# Fitting an antibody Fv to a DUF7480 domain

How does a binder grip a surface where aromatic rings, charged side chains and exposed backbone lie side by side? It has to cover the nonpolar parts without leaving buried polar groups short of partners. This site on a DUF7480 domain-containing protein from Enterobacterales poses that problem across several loops and strands.

Target sequence: MRPDETAYVSKKGEKICFTIPEAEDYQPVYIAINPRGRPPGEQTFTQYPPLRVDNGWLCIPPSFYPFPDSSSVPFIVETILHSSATNKPARTFVAGVGLSNGRVYAVPLTNKEITR

Starting Fv: VH: QVQLVQSGAEVKKPGASVKVSCKASGYTFTYYVIHWVRQAPGQGLEWMGTIITLSGFTNYAQKFQGRVSMTRDTSTSTVYMELSSLRYEDTAVYYCARNLPGKRKAGPGNGGNDLGYWGQGTLVTVSS VL: QSVLTQPASVSGSPGQSITISCTGTSSVVGRRFVVSWYQQHPGKAPKLMIYEDSKRPSGVSSRFSGSKSGNTASLTISGLQAEDEADYYCFSLTDNLVSVFGGGTKLTVL

A model of the two together, with the target as the first chain:
């Protein structure tokens, strides 16, 4: 079992963006964005999202997911990326996103959020 | 309003290649993905691959890895599926399909595998 | 890696209910199995009947319902009618992040 990688989060204009180190040709094929504590039966995810990694950043525009300006709980963002090369493994990134008055900051993750 | 119009039927010899086009209209092309699905006569549906039109990233069924290439041209809102080294068993109707809009305000948001809009199909016949 | 398993055929009489099963593994390690269902009449393109396990697109009769328990999804058709006679396919993402159709189920209305 591979441990999940963590990503640094930043706000770029209206987008919330995550660093993907050594991204190469990896692109997202799965993303889950849920507030921490959302019941499992209510959690959502997207397969084959219309997102891409550009210059080492995976950016989420409001048209894909409109994060609130403030939230009392962090949002947990998990993404799985694939390379087009068949011999490269999938990569999983997870990030905790805090939101306060339009600002974004990293939030510590639990062990369960970092591993499967 | 959403339309996927595919290129016409093809007859090919074994060993040749075929390139089928799928022109999209009635929506923002890069907000959705396109799947390619084929069906041989009397057989079930077979997923071939998916292209994420925004990034150009493709994911193919293992069976077709090495023989299939999916591309898109965002300026014409068109996706292409090319299958090479054709065999008799590649005779099939080839469909392009787009996912449903997401429940959130914009873009697909959900699923990616909820193929709500289908092209009319393109018959490719491989014969001597 | 996982194949979606459907029965090859099912049958029922007009007015009855039938259920078609679709069994697979988790679509991604630690991820949720999510299924869509397609109806296909001979010579026609498939039609989406159920998405996200249990949701109906606009224009699909409420006689069609979907459910899921564990790694088995079910399509239930109540009040069977002659026009329901068709092939039905489930579709989902596998553990390798590729999509796959089940083998299909021929529904016969007797």
């Amino acid at each position: 079992m591979r441990p999940d990688e963590t990503a640094y989060v930043s706000k770029k204009g209206e987008k919330i963006c995550f660093t993907i180190p050594e991204a190469e040709d990896y692109q997202p094929v799965y993303i889950a964005i849920n507030p921490r504590g959302r019941p499992p039966g209510e959690q959502t995810f997207t397969q084959y999202p219309p997102l891409r990694v550009d210059n080492g950043w995976l950016c989420i525009p409001p048209s894909f997911y409109p994060f609130p300006d403030s939230s009392s709980v962090p949002f947990i963002v998990e993404t799985i990326l694939h390379s087009s090369a068949t011999n490269k493994p999938a990569r999983t990134f997870v990030a905790g996103v805090g939101l306060s008055n339009g600002r974004v900051y990293a939030v510590p993750l639990t062990n369960k959020e970092i591993t499967r | 309003q959403v339309q996927l119009v595919q290129s016409g039927a093809e007859v090919k010899k074994p060993g040749a290649s075929v390139k089928v086009s799928c022109k999209a209209s009635g929506y923002t092309f890069t907000y959705y993905v396109i799947h390619w699905v084929r069906q041989a006569p009397g057989q079930g549906l077979e997923w071939m691959g998916t292209i994420i039109t925004l990034s150009g990233f493709t994911n193919y069924a293992q069976k077709f890895q090495g023989r299939v290439s999916m591309t898109r041209d965002t300026s014409t809102s068109t996706v292409y599926m090319e299958l090479s080294s054709l065999r008799y068993e590649d005779t099939a109707v080839y469909y392009c399909a787009r996912n449903l809009p997401g429940k959130r305000k914009a873009g697909p948001g959900n699923g990616g595998n909820d193929l709500g809009y289908w092209g009319q199909g393109t018959l490719v016949t491989v014969s001597s | 890696q996982s194949v979606l398993t459907q029965p090859a055929s099912v049958s029922g009489s007009p007015g009855q209910s039938i259920t078609i099963s679709c069994t697979g593994t988790s679509s991604v390690v630690g991820r949720r199995f999510v299924v869509s269902w397609y109806q296909q009449h001979p010579g026609k393109a498939p039609k989406l009947m159920i998405y996200e396990d249990s949701k109906r697109p606009s224009g699909v009769s409420s006689r069609f319902s979907g459910s899921k328990s564990g790694n088995t999804a079910s399509l239930t058709i109540s009040g069977l009618q002659a026009e329901d006679e068709a092939d039905y396919y489930c579709f989902s993402l596998t553990d390798n992040l590729v999509s796959v159709f089940g083998g299909g189920t021929k529904l016969t209305v007797l």

All structures here are computer models, and all effects on binding are predicted from them rather than measured. Binder residues carry H: or L: for the heavy or light chain, and target residues have no prefix. Numbering is sequential along each chain.

At the start, target Tyr48 is surrounded by H:Val33, H:His35, H:Thr50, H:Ile52, H:Asn59, L:Leu93 and L:Leu97. Each variant is built on the best design so far, called the reference, and compared with it.

## H:Tyr31Phe/H:Leu54Val/L:Arg31Lys

This variant is predicted to roughly match the reference, so it is not kept. In CDR-H1, H:Phe31 only grazes Pro50 and Ser63, as the tyrosine does. In CDR-H2, H:Val54 preserves the packing against Leu51 and Arg52 and the backbone hydrogen bond to Arg52, and adds Pro50. In CDR-L1, L:Lys31 loses the salt bridge to Glu78. Either that bridge contributes little or the other mutations offset its loss.

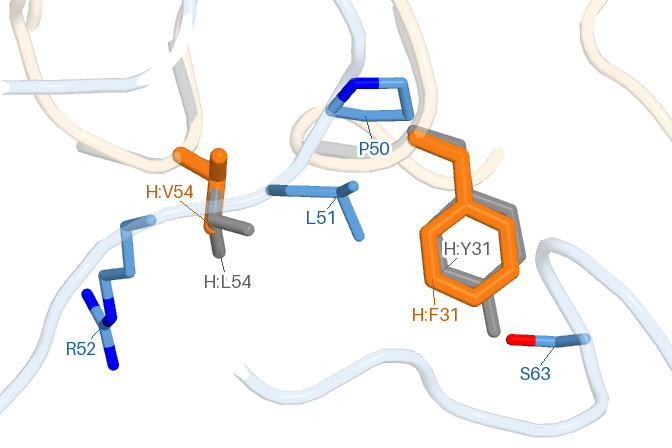
H:Leu54Val and H:Tyr31Phe, with old side chains in gray, new ones in orange, and target Pro50, Leu51, Arg52 and Ser63 in blue. Here and below, any dashes link polar atoms that lie close in one sampled model; the text goes by what most predictions agree on, which may be fewer bonds.

## L:Ser99Arg

L:Ser99Arg brings a decline in predicted affinity and is dropped. The CDR-L3 serine lightly touches Tyr48, while the arginine variant cannot be placed reliably on the target. A long, charged side chain may be hard to accommodate beside this enclosed ring.

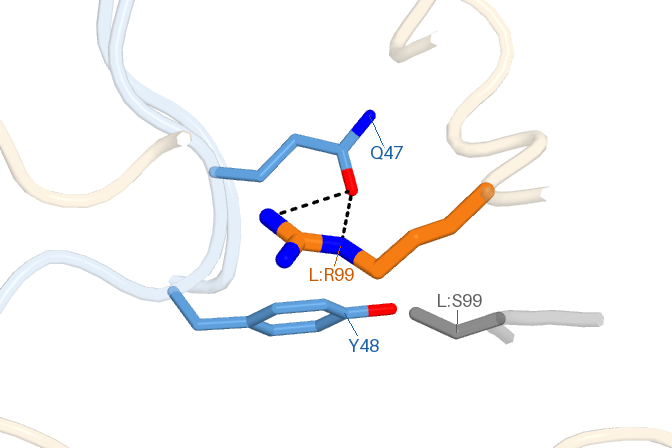
L:Ser99Arg beside target Gln47 and Tyr48.

## H:Val33Leu

With H:Val33Leu, predicted affinity is severely compromised, and the reference stands. The CDR-H1 valine rests against Tyr48, but leucine yields no dependable model of the complex. Both are nonpolar, so the likely difficulty is leucine's longer reach in a confined space.

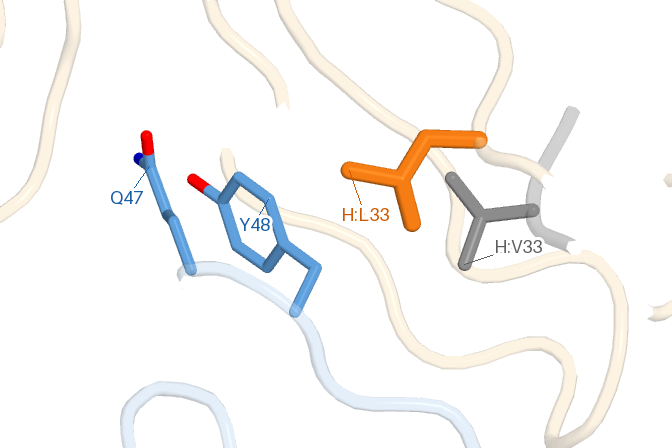
H:Val33Leu beside target Gln47 and Tyr48.

## H:Leu54Ala/H:Gly111Ser/L:Leu93Gln

This set is predicted to underperform the reference by a wide margin and is discarded. In the reference, H:Leu54 covers Leu51 and Arg52, H:Gly111 in CDR-H3 pairs its backbone with that of Gln47, and L:Leu93 lies against Gln47 and Tyr48. The variant's binding geometry is uncertain. Shortening one leucine and making another polar could remove useful packing, but no single mutation can be blamed.

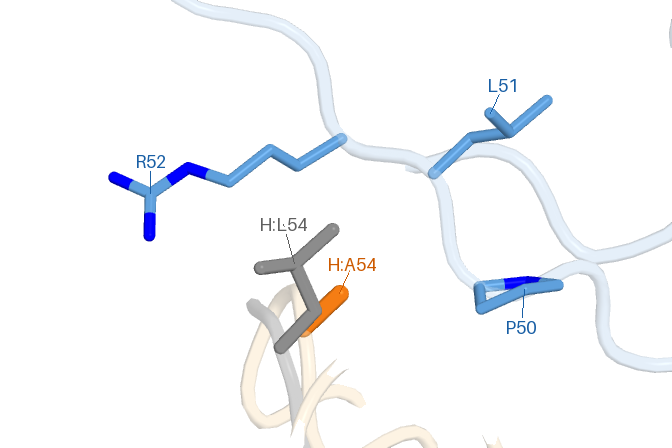
H:Leu54Ala with target Pro50, Leu51 and Arg52.

## H:Leu100Pro/H:Asn110Pro

These CDR-H3 prolines give no clear departure from the reference in predicted affinity and are not retained. Neither H:Leu100 nor H:Pro100 makes steady target contact. H:Asn110 brushes Phe45 and Thr46, and proline extends this light contact to Thr44 and Phe64. Elsewhere, H:His35 loses its packing with Tyr48, and H:Phe57 with Gln27. The loop seems to tolerate stiffening without profiting from it.

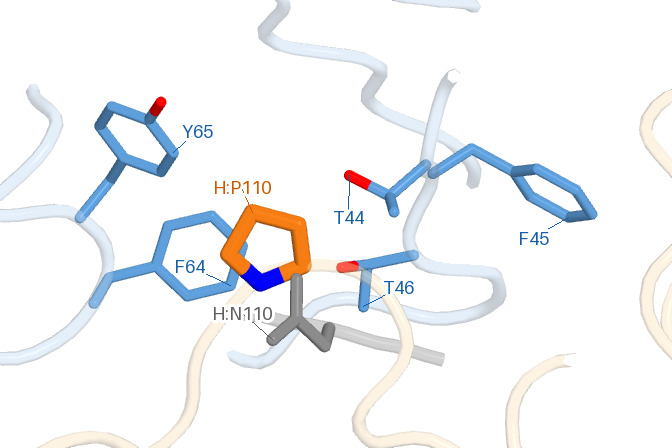
H:Asn110Pro near target Thr44, Phe45, Thr46 and Phe64, with the old binder laid onto the new pose.

## H:Val33Ser/L:Ser99Leu

This pair is predicted to improve affinity and becomes the reference. H:Ser33 trades valine's packing for a hydrogen bond to the Tyr48 backbone, while L:Leu99 turns a glancing contact into packing against Gln47 and Tyr48. Nearby, L:Leu97 gains Tyr30 and a backbone hydrogen bond to Gln47 but leaves target Val29. H:Asn110 gains Thr44, and H:His35 loses Tyr48.

The mutations plausibly complement each other, one serving the polar backbone of Tyr48 and the other supplying nonpolar cover. Their separate contributions are unknown.

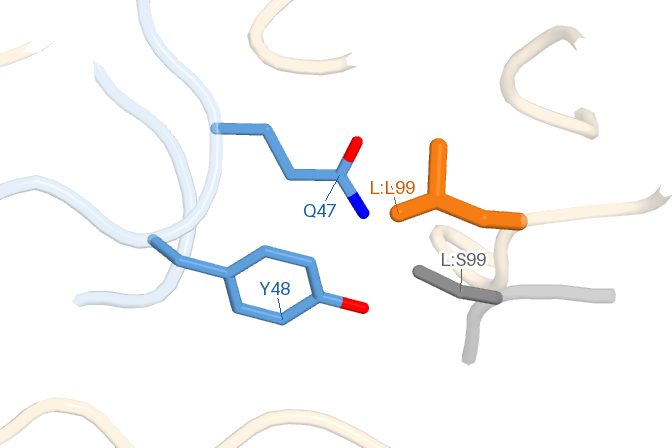
L:Ser99Leu beside target Gln47 and Tyr48.

## H:Phe57Tyr/H:Ala106Tyr/L:Leu93Phe

This variant is expected to fall far short of the reference and is set aside. In the reference, H:Phe57 in CDR-H2 contacts Gln27, Val29, His82, Ser83 and Ser84. H:Ala106 pairs its backbone with that of Ser63, and L:Leu93 now meets Phe45 and Gln47. Every replacement adds bulk, so crowding is plausible, but there is no trustworthy structure in which to locate it.

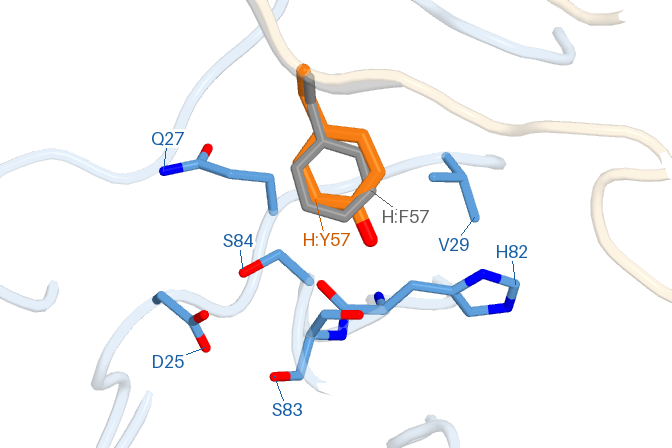
H:Phe57Tyr near target Gln27, Val29 and His82, with the variant laid onto the earlier design's pose.

## H:Thr30Ile/H:Lys105Gly/H:Gly111Glu

Computed affinity declines with this set, leaving the reference in place. H:Ile30, like the threonine, only skims Pro50. H:Gly105 loses lysine's packing and backbone hydrogen bond with Ser63. H:Glu111 keeps the backbone bond that glycine now makes to Phe45, adds one to Gln47 and leans on Thr46, but neighboring H:Asn110 loses its packing with Thr44 and its bond to Phe45. The losses along CDR-H3 may outweigh the local gains.

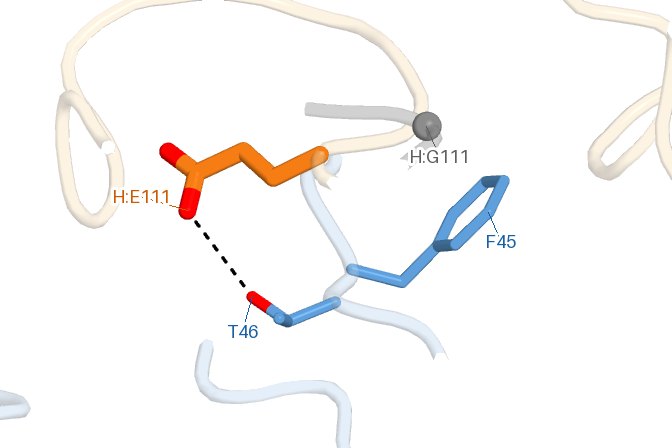
H:Gly111Glu with target Phe45 and Thr46.

## H:Ile52Thr/H:Gly111Tyr/L:Leu99Pro

Predicted affinity is heavily compromised by these mutations, and none is kept. H:Ile52 and L:Leu99 both flank Tyr48 in the reference, and H:Gly111 bonds to the Phe45 backbone. The new contacts cannot be assigned with confidence. Threonine and proline may thin the cover around Tyr48, while tyrosine may obstruct the close approach that glycine allows.

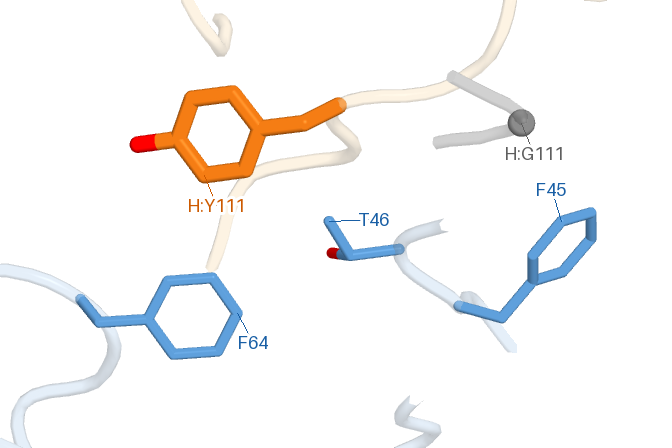
H:Gly111Tyr near target Phe45, Thr46 and Phe64, with the variant laid onto the earlier design's pose.

## H:Phe57Asp/H:Asn110Ser/L:Arg32Tyr

This combination is predicted to underperform the reference greatly and is dropped. It replaces the ring beside Val29 and His82 with a charge, and shortens H:Asn110, which hydrogen-bonds to the Phe45 backbone. It also removes L:Arg32, which contacts Tyr30 and Phe45 and forms a salt bridge with Glu78. Any of these could be costly, and the modelled complex is too uncertain to distinguish them.

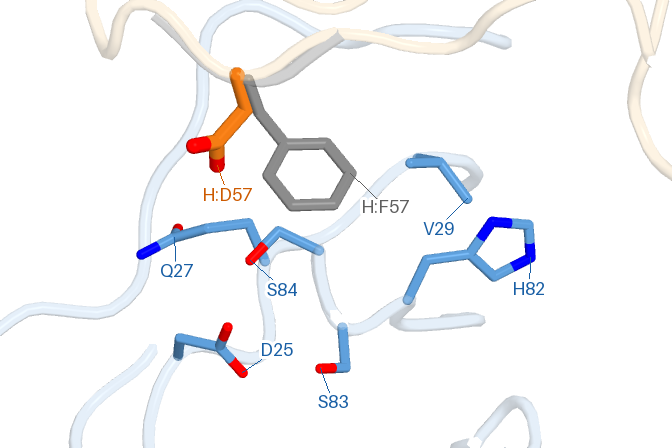
H:Phe57Asp near target Asp25, Gln27, Val29 and His82, with the variant laid onto the earlier design's pose.

## H:Phe57Leu

H:Phe57Leu gives an improvement in predicted affinity and is carried forward. Leucine keeps the contacts with Gln27, Val29 and His82 while giving up Ser83 and Ser84. Elsewhere, H:His35 returns to Tyr48, H:Ile52 reaches Val29, and H:Arg104 hydrogen-bonds to Thr46. A smaller side chain that remains nonpolar may let the surrounding interface settle more closely, even though it touches less of the target itself.

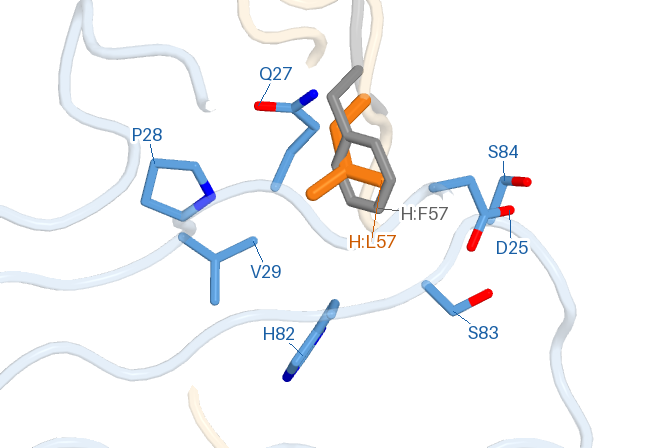
H:Phe57Leu with target Gln27, Val29, His82, Ser83 and Ser84.

## H:Pro108Ala/L:Val29Gly/L:Val98Thr

Modelled affinity is improved with this set, which becomes the reference. H:Pro108 presses against Thr46, whereas alanine only grazes it. Neither L:Val29 nor L:Gly29 engages the target steadily, and L:Thr98 stays at the fringe of Gln47 and Tyr48. H:Ile52 loses its contact with target Val29. These contacts do not explain the gain.

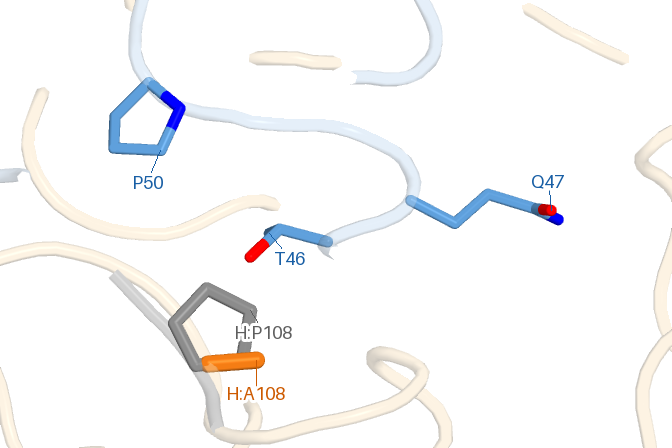
H:Pro108Ala with target Thr46, Gln47 and Pro50.

## H:Ser55Leu/H:Asn110Leu/L:Arg32Leu

This variant is predicted to trail the reference by a large margin and is not adopted. In the reference, H:Ser55 fits against Gln27 and Arg52, H:Asn110 bonds to the Phe45 backbone, and L:Arg32 now makes only marginal contacts. No reliable arrangement emerges for the variant. Leucine may be too bulky in place of the serine, and its side chain cannot hydrogen-bond as asparagine's can.

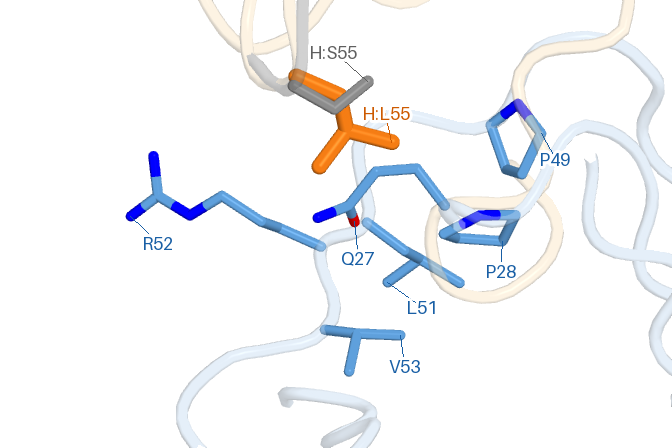
H:Ser55Leu near target Gln27, Leu51 and Arg52, with the variant laid onto the earlier design's pose.

## H:Leu54Asn

H:Leu54Asn causes a steep decline in predicted affinity, so leucine stays. Asparagine retains the packing with Pro50 and Arg52 and the backbone bond to Arg52, and adds a hydrogen bond to the Pro50 backbone. However, the Leu51 contact disappears, and framework H:Arg72 comes close to the similarly charged Arg52. The new hydrogen bond apparently cannot repay the lost nonpolar packing and possible repulsion.

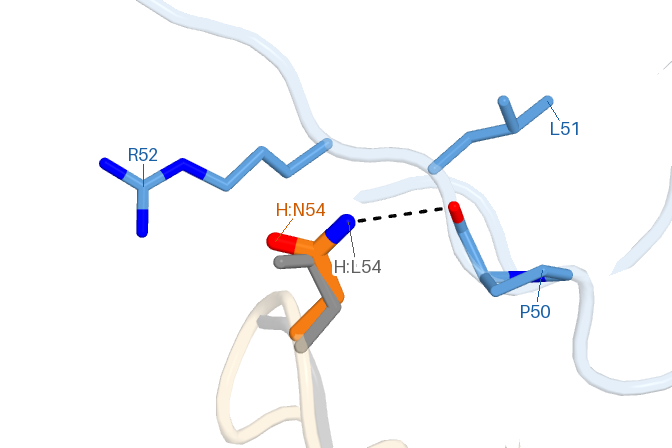
H:Leu54Asn with target Pro50, Leu51 and Arg52.

## H:Val33Ser/H:Phe57Leu/H:Pro108Ala/L:Val29Gly/L:Val98Thr/L:Ser99Leu

The best design overall carries these mutations. It has a confidently modelled interface and is predicted to bind far better than the starting Fv.

Final Fv: VH: QVQLVQSGAEVKKPGASVKVSCKASGYTFTYYSIHWVRQAPGQGLEWMGTIITLSGLTNYAQKFQGRVSMTRDTSTSTVYMELSSLRYEDTAVYYCARNLPGKRKAGAGNGGNDLGYWGQGTLVTVSS VL: QSVLTQPASVSGSPGQSITISCTGTSSVGGRRFVVSWYQQHPGKAPKLMIYEDSKRPSGVSSRFSGSKSGNTASLTISGLQAEDEADYYCFSLTDNLTLVFGGGTKLTVL

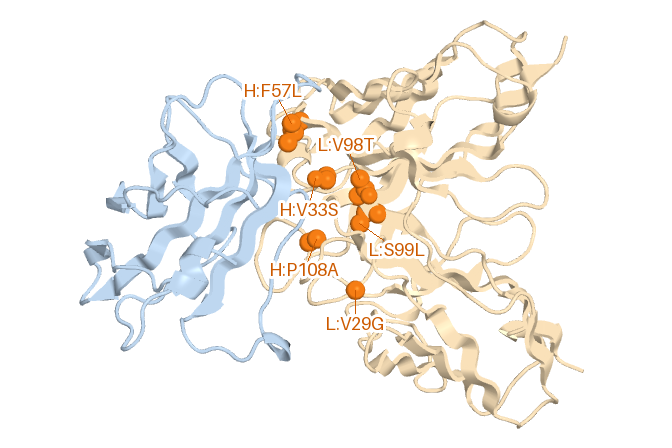
The whole final complex, with the target in pale blue, the binder in pale orange, and side chains that differ from the start as orange spheres.

## What this target wants from a binder

The predictions favor a close-fitting enclosure for Tyr48, built from H:His35, H:Thr50, H:Ile52 and H:Asn59, with a small hydrogen-bonding residue at H:33 paired with leucine at L:99. Nonpolar side chains of moderate size suit the flanks: H:Leu54 against Pro50, Leu51 and Arg52, and H:Leu57 against Gln27, Val29 and His82. Single mutations support both choices. L:Leu93 and L:Leu97 extend the packing across Phe45, Gln47 and Tyr30.

In CDR-H3, the favored design bonds to the target's backbone, with H:Arg104, H:Lys105 and H:Ala106 along Ser63 and Phe64, and H:Asn110 and H:Gly111 at Phe45. L:Arg31 adds a salt bridge to Glu78 that may be dispensable.

The predictions argue most directly against extra bulk at H:33, arginine at L:99 and a polar replacement such as asparagine at H:54. Tyrosine or aspartate at H:57, and replacements for L:Leu93 or H:Gly111, also call for caution, although that evidence comes only from combined mutations.